Designing a minibinder against a thioesterase

An arginine on a loop is the landmark of this site on a thioesterase from Alphaproteobacteria. Beside it run strands bearing valines, small polar residues and histidines. Our binder has 81 residues, and each step makes replacements in the current lead, the best design so far. Every structure and binding effect here is inferred by computation, not measured.

Target: MSNRPEPNPKHFYPYMLTMTTRWNDQDIYGHMNNMVYGEMFDTVVNRLLIEHGILDFTTSTHIGLVVASQYQFFEGANYPEELDVGVGIHHLGRTSVGYSFALFRPGKDLAAAQGSYTHVFVERQTHKPTALWPELRQLMREHWLRDGSMPPEP

Starting binder: MTAREILERLVREADENAERGEPNGASVEVDGVEIELFPYDSKPADDPSRKEYVLVADDDDASLKIMTLDEAAEAVEEALR

Backbone model:
């Protein structure tokens, strides 16, 4: 029988951002709201795409839509911690990219929260799915999750 | 294979992937048509009818659609015609 995933180590994630926490994102007990972690994960994914020219909000004709996601929460973070938020790719389909992500508290090697979600790439105007193009596939292969798995051949 | 058999295989594989924390869906190629199916969680966690899917096939309509299992079976039949 499968169990919940264990927290992943930081070195799994080839792309990383440091993000600030905000006082108003905490619940009444002083722990970060889990929905805020989801927003941080989405930020690191989109930053990867934008930084490498896959997505440009003014010119791109294709965008990624999230069709499936899962999250695990292991411990709470507290304001005013800065969190390291990482992403790596674990899946490439015809139209889809699977992302793994995690966030880490200062001085911690294991994730405080982690998860994955899947983009289906679509034409912006019609939302018709489209095959992943070569530049996108290459970027994803270059940022494969460092968990011992191998990216598919081009 | 019938459309229903193809769908049942895709659902099983997609569910297995999701159990591992990898909601990548599943895919198969039949007669040159690639069919992808993704689980979709749009309903409250305690709803027993919660199993809905997004189906992607080569000859689909202009947008992604969230489907029940029965709707997905019909869509697979159309994609294979």
């Amino acid at each position: 029988m499968s169990n919940r995933p264990e927290p992943n180590p930081k070195h799994f994630y080839p792309y990383m951002l440091t993000m600030t926490t905000r006082w108003n994102d905490q619940d009444i007990y002083g722990h970060m709201n889990n929905m805020v972690y989801g927003e941080m994960f989405d930020t690191v994914v989109n930053r990867l795409l934008i930084e490498h020219g896959i997505l440009d909000f003014t010119t791109s004709t294709h965008i990624g839509l999230v069709v499936a996601s899962q999250y695990q929460f292991f411990e709470g973070a507290n304001y005013p911690e800065e969190l390291d938020v990482g992403v790596g790719i674990h899946h490439l389909g015809r139209t889809s990219v699977g992302y793994s992500f995690a966030l880490f508290r200062p001085g911690k090697d294991l994730a405080a929260a982690q998860g994955s979600y899947t983009h289906v790439f679509v034409e912006r105007q019609t939302h018709k799915p489209t095959a992943l193009w070569p530049e996108l596939r290459q970027l994803m292969r270059e940022h494969w999750l460092r968990d011992g798995s191998m990216p598919p051949e081009p | 294979m019938t459309a229903r058999e193809i769908l049942e295989r895709l659902v099983r594989e997609a569910d297995e992937n999701a159990e591992r924390g990898e909601p990548n869906g599943a895919s198969v190629e039949v007669d040159g048509v690639e069919i992808e199916l993704f689980p979709y969680d749009s309903k409250p966690a305690d709803d027993p009818s919660r199993k809905e899917y997004v189906l992607v096939a080569d000859d689909d309509d202009a947008s992604l659609k969230i489907m029940t299992l029965d709707e997905a079976a019909e869509a697979v039949e159309e994609a294979l015609r």

1. Q: Can the F38→W + S63→L variant out-bind the starting design? A: No, it is predicted to fall short. Binder F38, on strand 2, rests against target V67, S96, T118 and V120, while loop residue S63 grazes target T126, H127 and K128. The variant has no reliable placement. Tryptophan may be too bulky, but either replacement could be responsible.

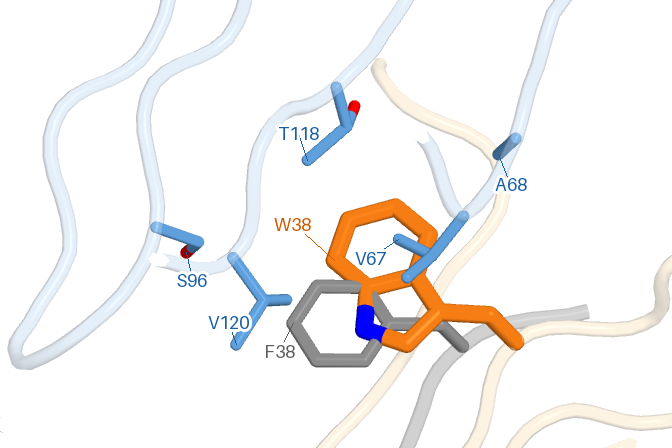
F38→W near target V67, S96, T118 and V120, with the old side chain gray, the new one orange and target residues blue. Here and below, any dashes link polar atoms that lie close in one sampled model; only those that persist from model to model count as bonds in the text.

2. Q: How does S63→P change binding? A: It boosts predicted binding and gives us a new lead. Where serine only brushed the target loop, proline settles against target H127. Its ring offers a nonpolar surface and restricts the backbone, which may hold the binder loop in a useful shape.

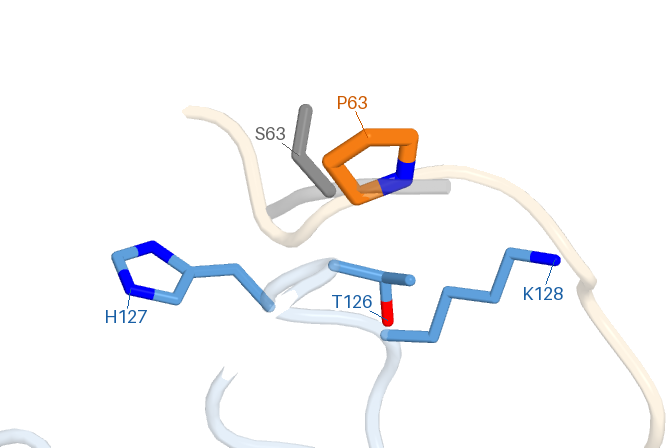
S63→P beside target T126, H127 and K128.

3. Q: Does binding go down after A62→R? A: Yes, modelled binding drops. Alanine and arginine at this loop position both just skim target K128 and P129. Extra positive charge near that lysine may be unwelcome. Binder D41 also loses contact with target A68 and S69, though the cause of the drop remains unclear.

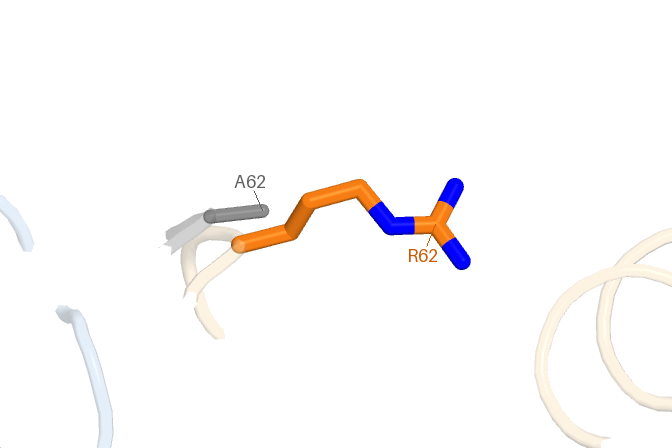
A62→R, with no target residue near enough to draw.

4. Q: Can P63→T out-bind the current lead? A: No, it is predicted to fall far short. The proline that leaned on target H127 is gone, and no dependable complex emerges. This fits the idea that the loop benefits from proline's constraint.

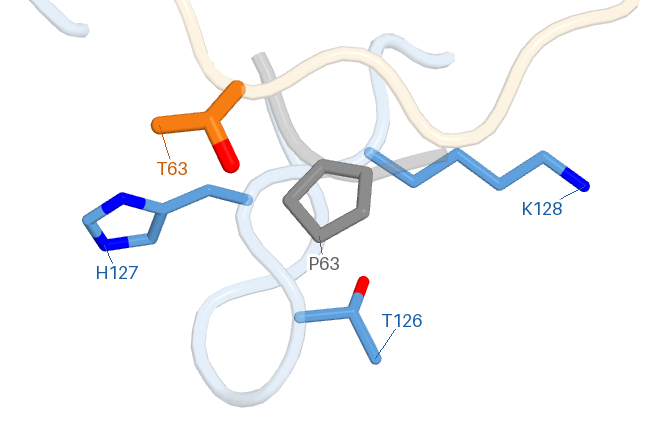
P63→T beside target T126, H127 and K128.

5. Q: What does P23→L + L64→N do to binding? A: It severely erodes predicted binding, leaving the binder's placement uncertain. Both positions lie in loops. Binder P23 had covered target A68, S69 and Q70, and binder L64 had met target V120, V122 and P129. Polar asparagine seems ill suited to that greasy patch, but its effect is not isolated.

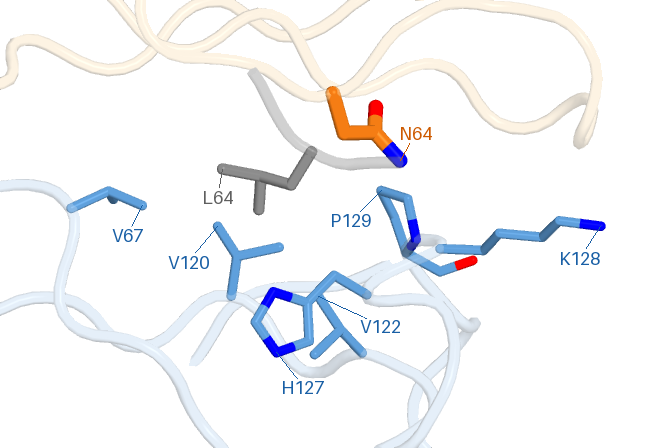
L64→N, overlaid on the earlier design's pose, near target V120, V122, H127 and P129.

6. Q: Is binding weaker after P39→Y? A: Yes, it is computed to weaken. Neither side chain on strand 2 does more than graze target V67 and A68. Elsewhere, hydrogen bonds form to target S96 and V66, but binder E22 leaves target H90 and binder P23 leaves target S69 and Q70. The cost may therefore be indirect.

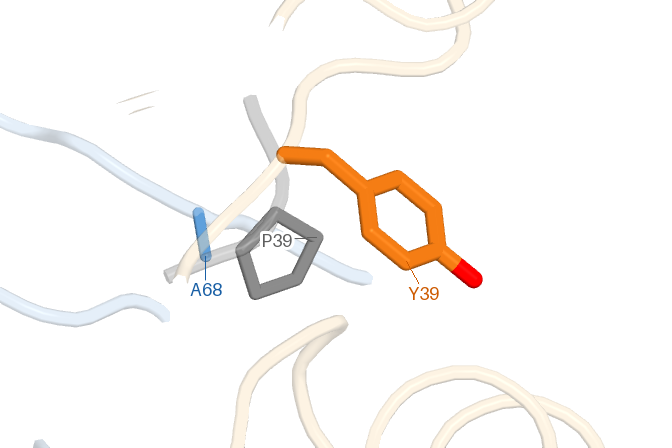
P39→Y near target A68.

7. Q: Can E36→D bind better than the current lead? A: No, the prediction is roughly a tie, so E36 stays. On strand 2, glutamate forms a salt bridge with target R94 and a hydrogen bond with target T95. The shorter aspartate keeps only the salt bridge, suggesting that the hydrogen bond is dispensable.

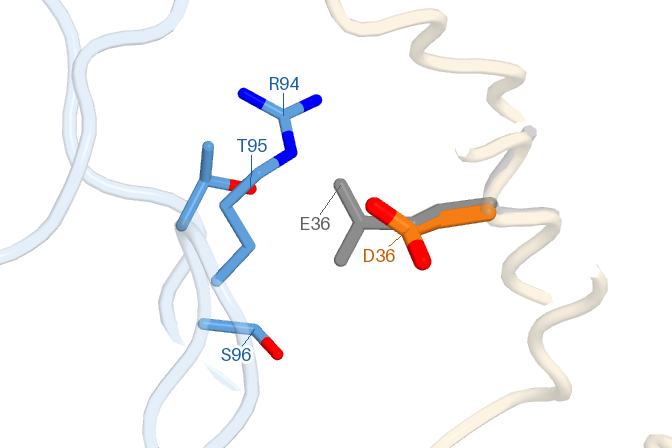
E36→D with target R94, T95 and S96.

8. Q: How does E34→Y + Y40→T affect binding? A: It sharply erodes modelled binding, and no trustworthy arrangement is found. Binder E34, on strand 2, had lain against target R94, and loop residue Y40 against target V67. Losing an acid near the arginine or a ring over the valine could each explain this.

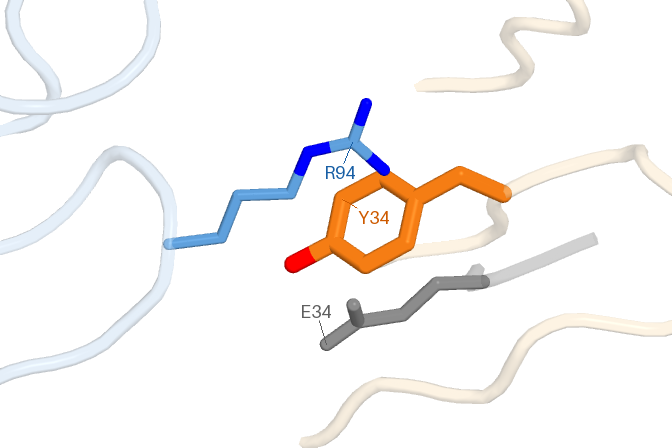
E34→Y beside target R94.

9. Q: Does binding fall after N24→T? A: No, it is expected to stay about level, and the lead is unchanged. Threonine in this loop retains asparagine's contact with target H91 but lacks its hydrogen bond to target H90. That bond apparently contributes little.

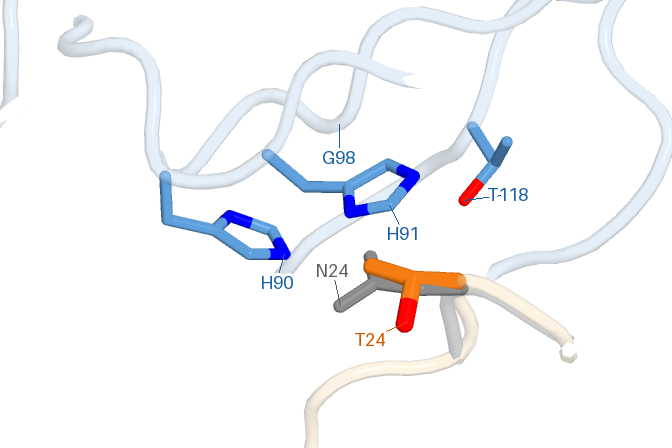
N24→T near target H90, H91, G98 and T118.

10. Q: Can P23→K out-bind the current lead? A: No, it falls short in the prediction. Lysine keeps the backbone hydrogen bond to target T118 and contact with target S69 and Q70, but loses target A68. Despite gains elsewhere, backbone bonds from binder A18 and G21 to target Q70 and S116 vanish. Proline may help organize this whole loop.

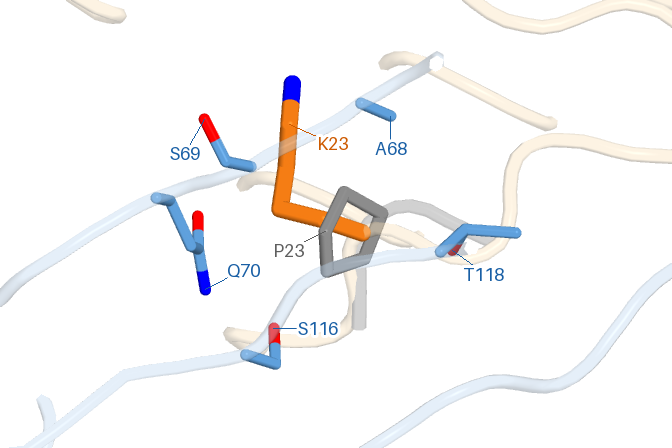
P23→K among target A68, S69, Q70, S116 and T118.

11. Q: What happens to binding with V56→F + D61→L? A: Predicted binding erodes badly, with no convincing bound structure. Binder V56, on strand 3, had rested on target P129, while loop residue D61 skimmed target K128. Phenylalanine may crowd the interface, or leucine may disturb the loop; we cannot separate them.

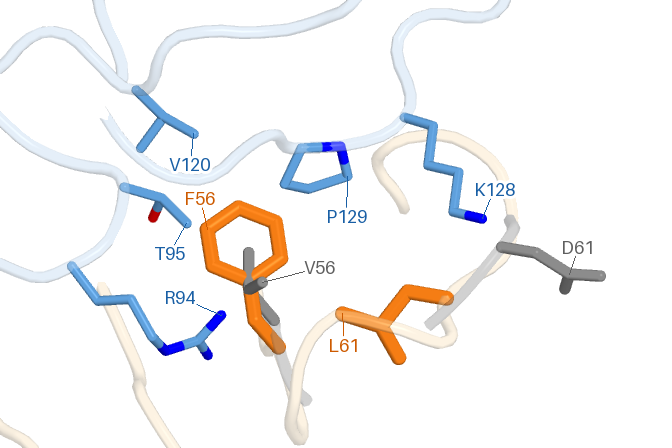
V56→F + D61→L near target R94, V120, K128 and P129.

12. Q: Does D61→G lower binding? A: Yes, computed binding drops steeply, and the binder cannot be placed with confidence. Aspartate's faint contact with target K128 hardly explains so large a loss. Perhaps glycine's backbone freedom lets the loop wander.

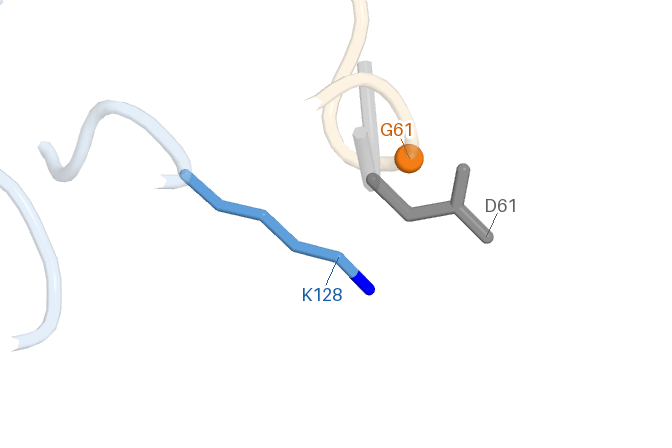
D61→G beside target K128.

13. Q: Can E36→Q + P63→L beat the current lead? A: No, predicted binding falls far short, without a credible pose. Neutral glutamine cannot reproduce the salt bridge to target R94, and leucine removes the rigid ring beside target H127. Since replacing that proline alone was costly in step 4, we cannot single out the lost charge.

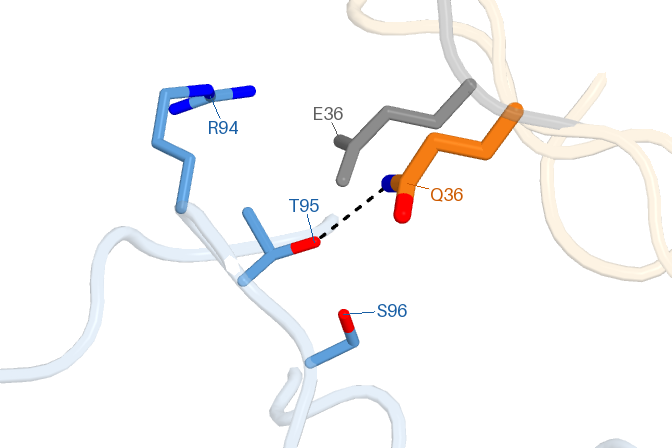
E36→Q with target R94, T95 and S96.

14. Q: How does N24→P alter binding? A: It greatly boosts predicted binding, and this variant becomes the lead. Asparagine had faced target H90 and H91. The new proline takes over the role of binder P23, lying on target A68, S69 and Q70 with a backbone hydrogen bond to target T118. Binder P23 moves to target H90, and binder G21 and E22 gain backbone bonds to target Q70 and S116 respectively, while binder A18 loses its own. The loop seems to slide by one residue into a better fit, perhaps stiffened by consecutive prolines.

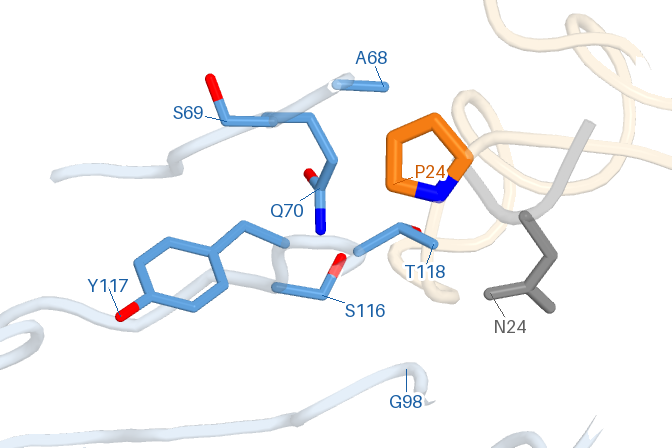
N24→P among target A68, S69, Q70, S116 and T118.

15. Q: Does binding decline with L64→F? A: Yes, it is predicted to decline sharply. Leucine touched target L65, V120 and V122. Phenylalanine trades target V120 for V67 and H127, keeping the backbone bond to the latter. Although binder D41 gains bonds to target S69, binder P63 loses target H127 and binder P24 loses target Q70. The larger ring may displace useful contacts.

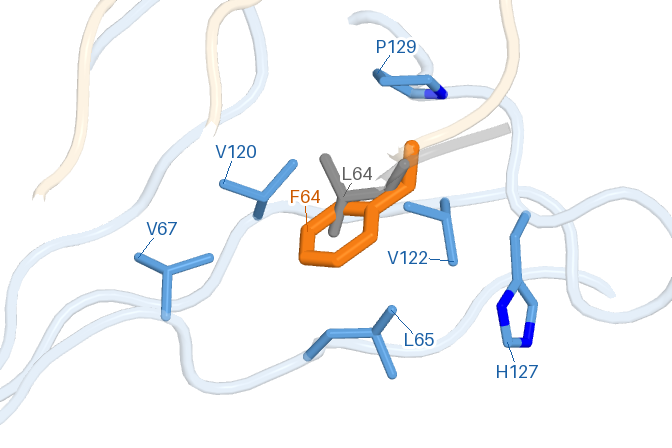
L64→F among target L65, V67, V120, V122 and H127.

16. Q: Can K51→S + D61→N out-bind the current lead? A: Yes, it is predicted to, and both loop replacements carry forward. Binder position 51 has no lasting target contact before or after. Binder D61 had by now formed a salt bridge with target K128, which asparagine merely brushes. The contacts do not explain the gain, and neither replacement can claim it alone.

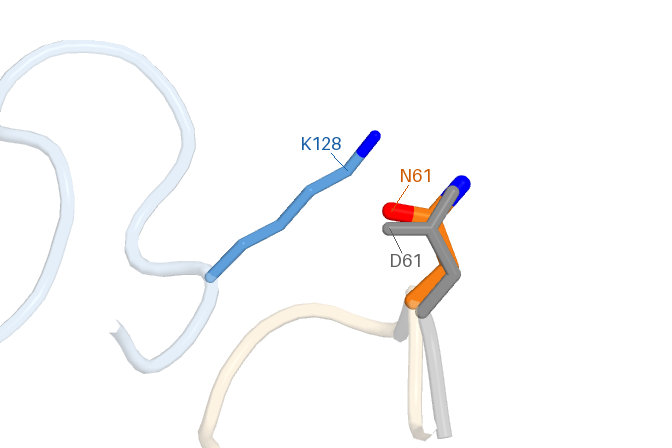
D61→N beside target K128.

17. Q: What does F38→H + D58→P do to binding? A: It strongly erodes modelled binding. Histidine touches target V67 and A68 but gives up target S96, T118 and V120. Proline, in a loop, abolishes the salt bridge from binder D58 to target R94. Both losses plausibly matter, in unknown proportion.

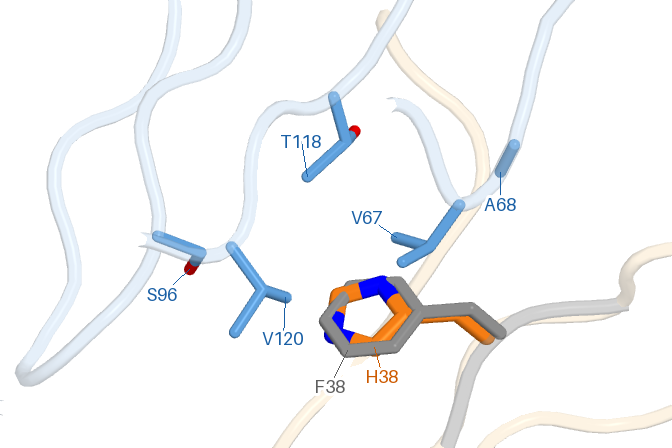
F38→H near target V67, A68, S96, T118 and V120.

18. Q: Does binding go down after F38→L + N61→Q? A: Yes, predicted binding plunges, and no reliable complex remains. Leucine may not span the target surface from V67 to V120 as phenylalanine does. Glutamine also lengthens the side chain near target K128, so the cause is unresolved.

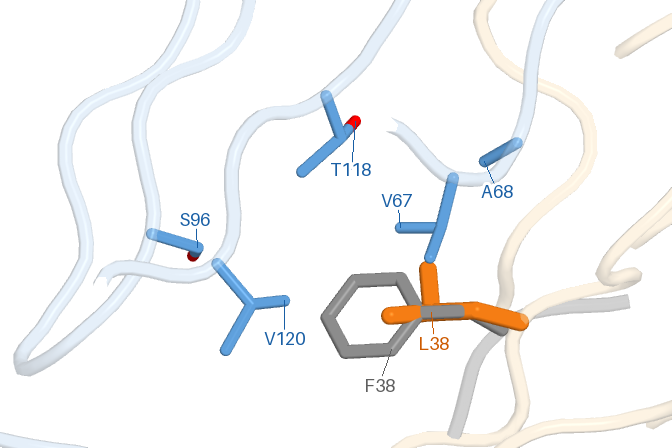
F38→L near target V67, A68, S96, T118 and V120.

19. Q: Can G21→L + P24→N out-bind the current lead? A: No, it is computed to fall far short. Asparagine turns back to target H90 and H91, and binder P23 returns to target S69 and Q70. Leucine reaches target P5 but lacks glycine's backbone bond to target Q70. This looks like a reversal of step 14's loop shift, though leucine may contribute.

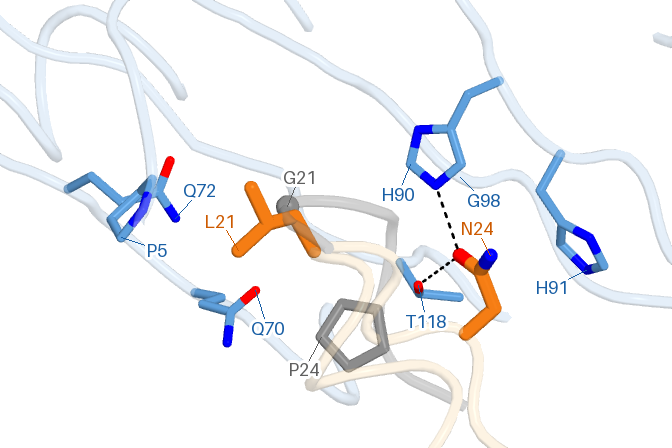
G21→L + P24→N near target P5, Q70, H90, H91 and T118.

The best design overall comes from step 16. It carries N24→P + K51→S + D61→N + S63→P, has a confidently modelled interface, and is predicted to bind far better than the start.

Final binder: MTAREILERLVREADENAERGEPPGASVEVDGVEIELFPYDSKPADDPSRSEYVLVADDDNAPLKIMTLDEAAEAVEEALR

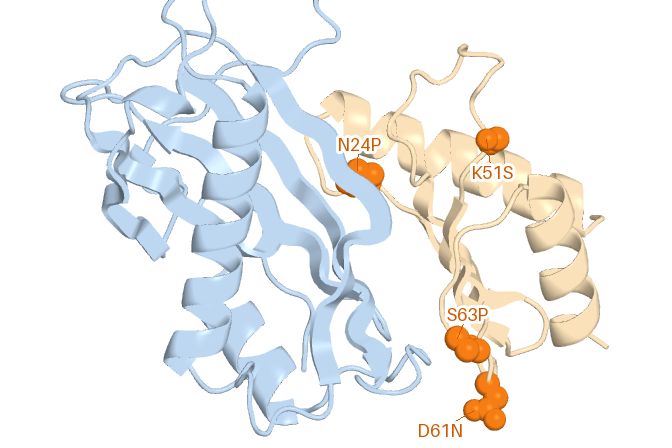
The final complex, with the target pale blue, the binder pale orange and side chains that differ from the start as orange spheres.

So what does this target want? The predictions favor constrained binder loops: P23 against target H90 and H91, P24 across target A68 to Q70, and P63 against target H127. Binder G21, E22, P24 and L64 supply backbone hydrogen bonds. Over the target's valines, the favored side chains are nonpolar and of a particular size, with phenylalanine at binder position 38, valine at 56 and leucine at 64. Binder acids E34 and D58 pair with target R94, while binder position 36 accepted either acid when tested.

The predictions argue against removing binder prolines 23, 39 or 63, or introducing glycine at 61, arginine at 62 or phenylalanine at 64. Replacing binder F38, V56 or the acids around the arginine with other kinds of side chain also looks risky, though that evidence comes only from paired replacements.